The helical site considered here, on a Methylobacterium VapC family toxin of a type II toxin-antitoxin system, poses a problem of mixed chemistry. Nonpolar side chains lie among acidic ones, so a binder has to cover the former without burying the latter unpaired.

The target sequence is: MKLLLGTPALLWWLSDDPRLGDKARARIADPRHVVLVSAVSLFEITQAIRLGTLEAEIRDILQAVEGGGCTWLDLRPEHLRMLRKLPPGPGRQDPFGPLLIAQAMAEQATLVSDDPEVPRVMMRFMRCGDAPER

The starting binder, a nanobody of 115 residues, is: QVQLQESGGGLVQAGGSLRLSCAVSGIDFDRIRAYWYRQAPGKQRELVAIISSRGIPYYADSAKGRFTISRDNTKNTVYLQMDNLKPEDTAVYYCNAFRGFRFYWGQGTQVTVSS

A model of the two together, with the target as the first chain:
């Protein structure tokens, strides 16, 4: 099974942030899964560092991704073809969310994300936070 | 200033065991993700194991079933228990902390496994 980490999920995974819940963490840690990290997320992170909205050392993020058993996912033409098929989200100006969704769909990967647009356009996703138990 | 001090390396015969320790100061130990890396002569540095701030371990394939990473938050120390050692485990072992999206490195401890 392929998992694609949304950019917040990646950062929370690397920092052990509790906003990434135990269910998502257990899935990511399962050795039966291929965990993909997108070049789109790397671009988004790099932009955040350049704009001062994220304090990070980019070299160390790269090393943590590679050292954590994740596989890089390049941006490929078939991902962009999938992006064209997605409806434009109302009021959205962020290019990174739709690209990650398109990549997940093209790769038949489960997207790990809390983005509210994800459940509106795709079936294969997982929330970052744990659902309350009943 | 963040300091990581590895200890417990040395010479051991194949099939033997060693326990490496990494004492961490100058950083909030409860919030770090800790790593063991190793580097053999002439080779690239490679991951051995990770332990999350919550104590959940992750292992490289070469370490699974033989090595155990752990942490003791009362002593601010990370451990690597290495069992059934093989000559190919010979390397300098480095303890690293990851916090605030950056690494802090130890100086390393030599492990030599003789046949």

All structures and binding changes come from a model's predictions, not from measurement. Numbering runs sequentially along each chain rather than by an antibody scheme, and the nanobody's binding loops are CDR1, CDR2 and CDR3. Each mutant is made from, and compared with, the best design so far, called the reference.

F103M alters a CDR3 residue that lies against target D60, Q63 and A64 and hydrogen-bonds to D60 through its backbone. Set against the starting design, the mutant is predicted to bind better, and it becomes the reference. Methionine keeps the same contacts, so its advantage may be a flexible chain that fits the helix more easily than a rigid ring.

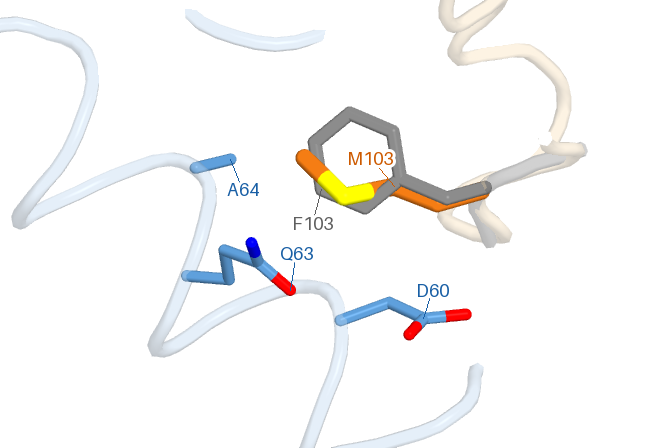
F103M beside target D60, Q63 and A64, with the old side chain gray, the new one orange and target residues blue. In every panel, a dashed line is a polar contact in that particular model; only those that persist from model to model count as bonds in the text.

R33S+R54K+F98W reaches into all three loops. Binder R33 forms a salt bridge with target D16 and hydrogen-bonds to the backbone of W13 and L14; binder R54 pairs with target D22; and binder F98 rests on target L14, D60 and A64. With these swaps, predicted binding appears greatly diminished. No reliable placement emerges, and the lost charge at 33 and larger ring at 98 are both plausible causes.

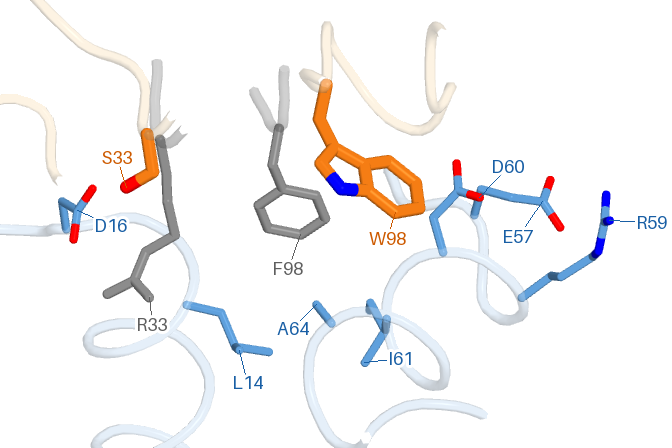
F98W and R33S, laid onto the earlier design's pose, near target L14, D16, D60 and A64.

R54D+G100N+M103F reverses the charge facing target D22, replaces a glycine that grazes target E55 and A56, and restores the ring beside target Q63. Introduced into the reference, it produces a predicted loss in binding. Binder D54 has no lasting partner, and binder W105 leaves target Q63. The broken salt bridge may contribute, as may undoing the favorable methionine swap.

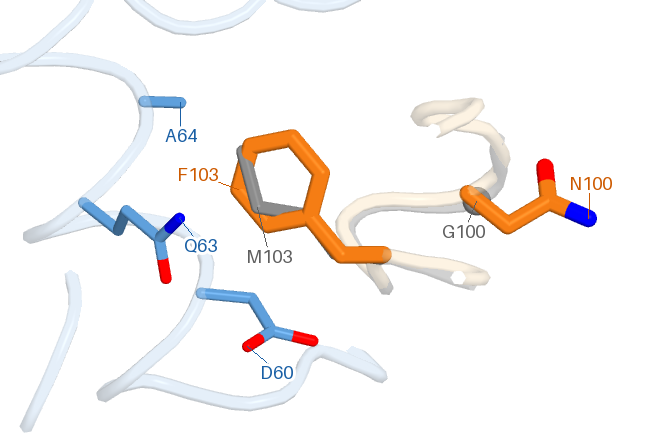
M103F and G100N, shown with target D60, Q63 and A64.

In R31N+I32V+Y58L, binder R31 starts without a stable contact, binder I32 brushes target D16, and binder Y58 lies on target W13 and A29. Modelled engagement likely intensifies, and this mutant becomes the reference. Neither new CDR1 residue holds the target, binder L58 only skims target A29 and G68, and binder R33 loses its hydrogen bond to target L14. These sparser contacts do not explain the gain.

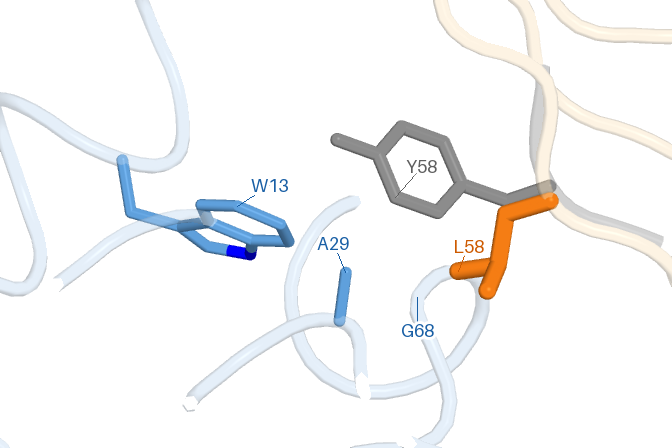
Y58L beside target W13, A29 and G68.

S52R lengthens a CDR2 residue in glancing contact with target D16. Carrying it, the binder is predicted to be severely impaired relative to the reference. The arginine reaches target W13, while binder R33 gives up packing against target D16 and meets L14 instead. A second bulky cation may disturb the seating of the first.

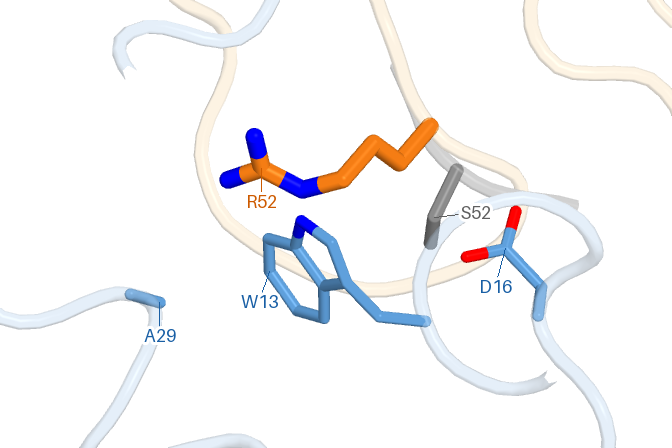
S52R beside target W13, D16 and A29.

F101L changes a CDR3 ring nestled among target L11, S15, L54, A56 and I61, at a residue whose backbone bonds to that of target E57. Predicted affinity after the swap is sharply reduced. Leucine retains target L11, L54 and A56 but loses the rest, including the hydrogen bond. Nonpolar character alone seems insufficient, and this pocket probably needs the ring's reach.

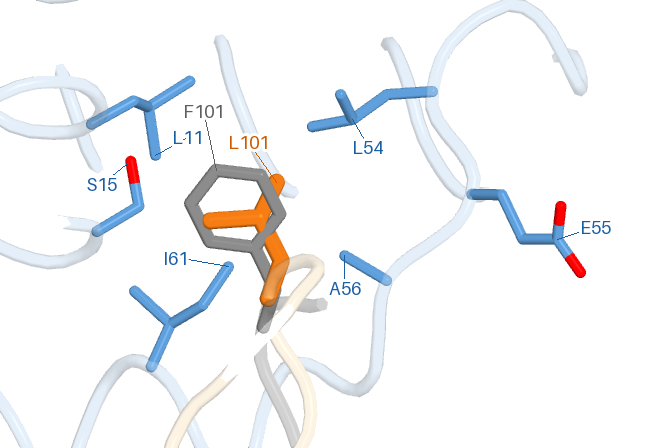
F101L among target L11, S15, L54, A56 and I61.

G100N, now alone, adds a side chain where CDR3 just meets target E55. Compared with the reference, its computed binding is judged about equivalent, and the swap is not kept. Asparagine only brushes target E55 and A56, suggesting room but little to gain. It is therefore a less likely cause of the earlier loss with R54D+G100N+M103F.

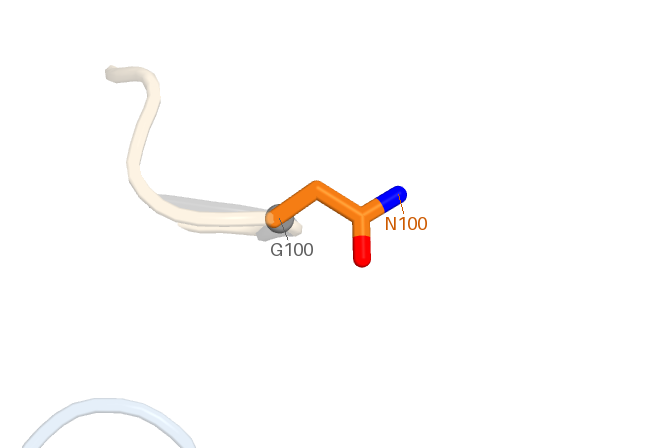
G100N, with no target residue near enough to be drawn.

L58F enlarges the CDR2 leucine that skims target A29 and G68. In its presence, modelled binding appears strongly diminished. Phenylalanine makes the same faint contacts, without the packing on target W13 that tyrosine had, and binder R33 trades packing on target D16 for W13. That shift may matter, but the contacts at 58 itself offer no explanation.

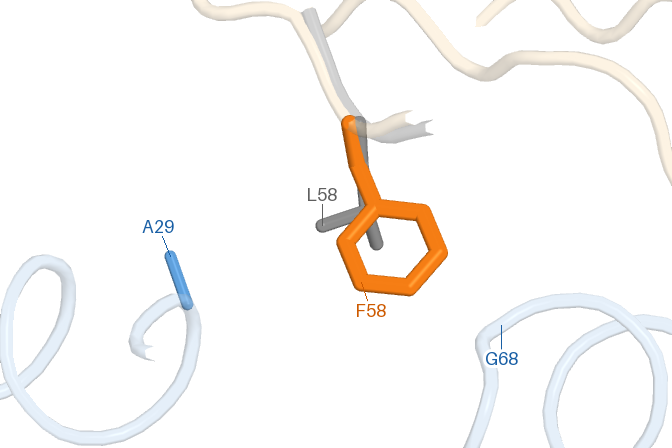
L58F beside target A29 and G68.

Y35M replaces a CDR1 tyrosine that only just reaches target A64. Placed in the reference, it produces a loss in predicted binding. Methionine makes no persistent contact, and binder R33 settles against target W13 and L14. The tyrosine may serve mainly to position its neighbors.

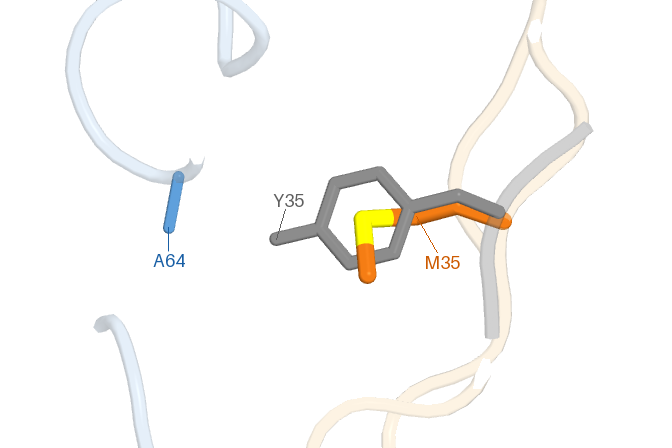
Y35M near target A64.

Y35L puts a branched side chain in place of that tyrosine at the edge of target A64. The mutant's modelled engagement likely fades. Leucine also fails to hold the target, and binder R33 again gains contact with target L14. Both aliphatic replacements thus point to a supporting role for the ring or its hydroxyl.

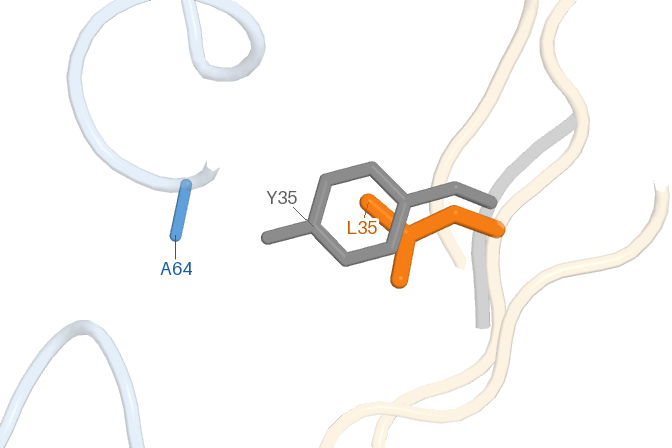
Y35L near target A64.

M103T shortens the side chain lying along target D60, Q63 and A64. With threonine here, the binder is expected to be much impaired in binding. Its position on the target is too uncertain to assign contacts. A short, polar, branched residue probably cannot cover the surface that methionine and phenylalanine both reach.

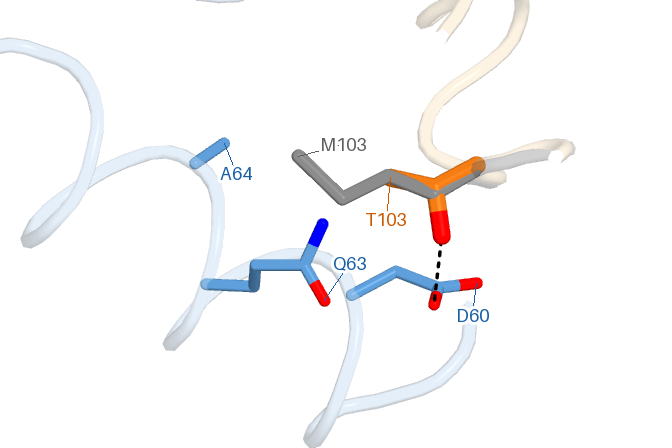
M103T beside target D60, Q63 and A64.

R33Y+L58I+R102Q removes the arginine bonded to target D16 and the W13 backbone, changes the leucine near target A29 and G68, and neutralizes a CDR3 arginine grazing target E57 and D60. Computed affinity afterward is greatly reduced. No dependable complex is obtained. Removing two positive charges near acidic residues is a plausible cause, though the swaps cannot be separated.

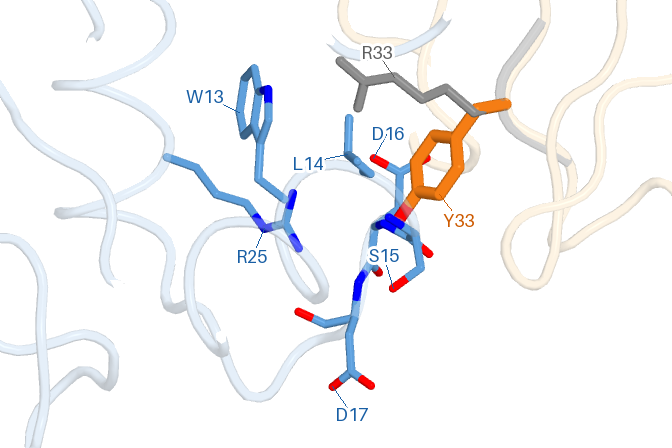
R33Y, laid onto the earlier design's pose, near target W13, L14, D16 and R25.

R33L+Y35F+F101S alters the partner of target D16, the tyrosine near target A64, and the ring between target L11 and I61. Against the reference, its predicted binding is judged far worse. The model cannot place it with confidence. Since even leucine falls short at binder position 101, serine is a likely liability, perhaps compounded by the missing salt bridge.

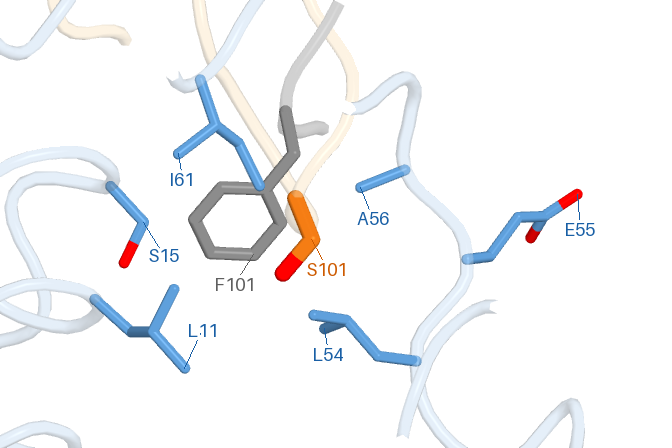
F101S among target L11, S15, L54, A56 and I61.

R54Y+F98L+F101Y changes the partner of target D22 and both CDR3 phenylalanines, one on target L14, D60 and A64, the other in the pocket by target L11. With these present, computed binding appears heavily diminished. The binding geometry is unresolved. Leucine may cover too little, and the hydroxyl at 101 may be costly to bury, but neither effect is isolated.

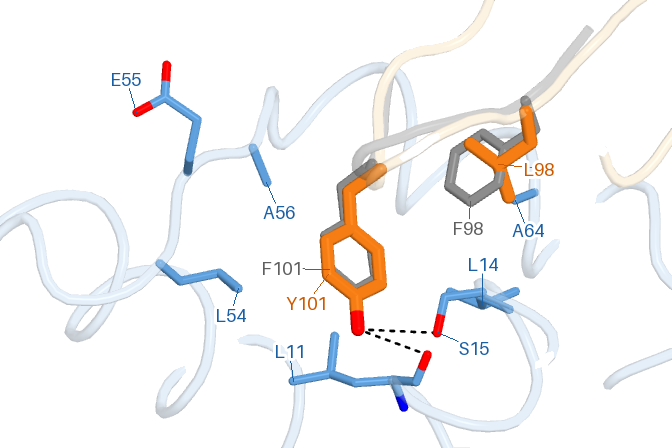
F101Y and F98L near target L11, L14, L54 and A64.

Y35F+F98T+F101Y alters the same two rings and strips the hydroxyl from the tyrosine near target A64. Introduced into the reference, it produces a large predicted loss. Again no trustworthy arrangement emerges. The recurrence of F101Y casts suspicion on it, yet both mutants carrying it also lose binder F98, which could equally account for the results.

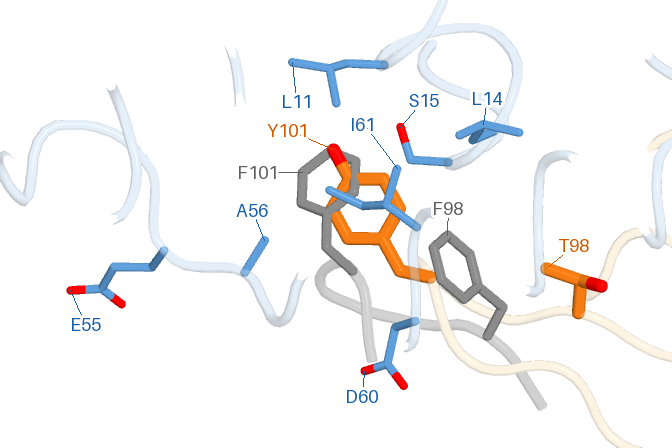
F101Y and F98T near target L11, L14, D60 and I61.

G55S+L58Y+M103F changes a CDR2 glycine with no stable contact, the leucine skimming target A29 and G68, and the methionine on target D60, Q63 and A64. Predicted engagement likely weakens. Binder Y58 regains target W13 and A29, while binder S55 stays free and F103 keeps the contacts of methionine. The earlier single swap at 103 suggests that phenylalanine accounts for some of the loss.

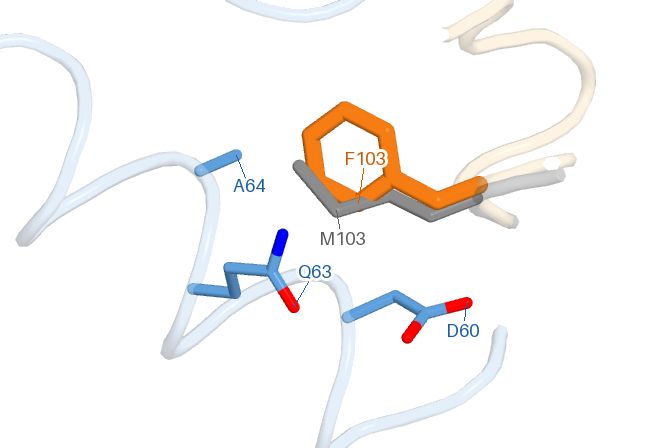
M103F beside target D60, Q63 and A64.

S53N+L58Y+R99H replaces a CDR2 serine that rests on target D16 and bonds to it through the backbone, the leucine near target A29, and a CDR3 arginine without a lasting partner. Carrying these swaps, the binder is improved in predicted binding and becomes the reference. Binder N53 keeps the hold on target D16, binder Y58 covers target W13 and A29, and framework Y37 gains target G67, although binder R54 loses target D22. Broader packing may outweigh that salt bridge, but no single swap can take the credit.

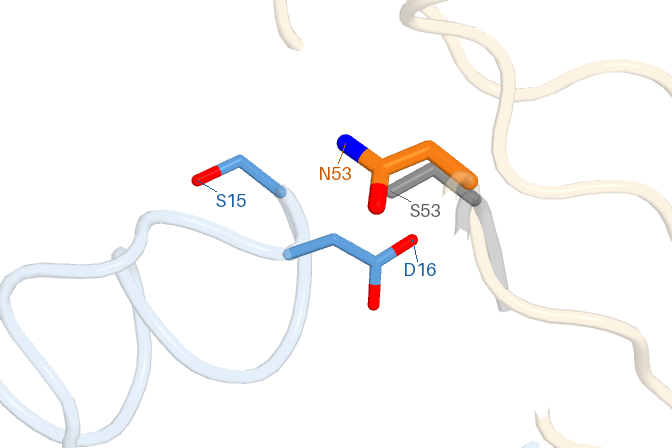
S53N beside target S15 and D16.

This last mutant is the best design overall, differing from the start by R31N+I32V+S53N+R99H+F103M, with position 58 back at tyrosine. It is predicted to bind far better than the starting nanobody, and its modelled interface carries moderate confidence.

Its sequence is: QVQLQESGGGLVQAGGSLRLSCAVSGIDFDNVRAYWYRQAPGKQRELVAIISNRGIPYYADSAKGRFTISRDNTKNTVYLQMDNLKPEDTAVYYCNAFHGFRMYWGQGTQVTVSS

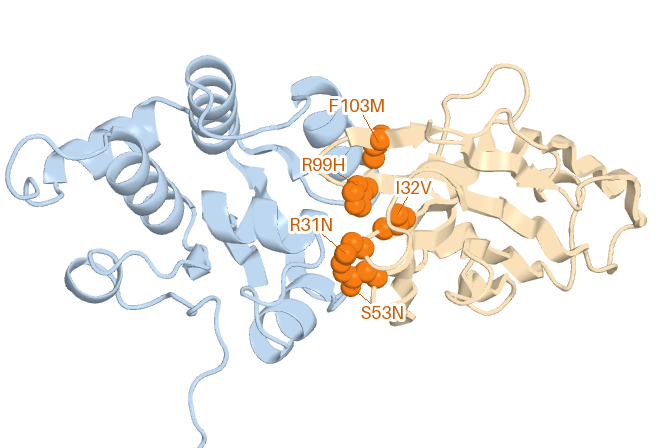
The final complex, with the target pale blue, the binder pale orange and side chains that differ from the start as orange spheres.

Against this target, the predictions favor a nonpolar CDR3 face flanked by polar contacts to target D16. On the binder, F101 fills the pocket around target L11 and I61, and position 103 does best with methionine, ahead of phenylalanine and far ahead of threonine. Binder F98 on target L14 and the positive charge of binder R33 at target D16 also appear worth keeping, although both are changed only in combinations. Binder position 53 adds a backbone hydrogen bond to that aspartate with either serine or asparagine.

At the binder's rim, the predictions favor tyrosine at 35 and accept tyrosine or leucine at 58, while position 100 tolerates asparagine and the salt bridge from 54 seems dispensable. They argue against arginine at 52, phenylalanine at 58, aliphatic replacements at 35, and shrinking the side chains that the final design carries at 101 and 103.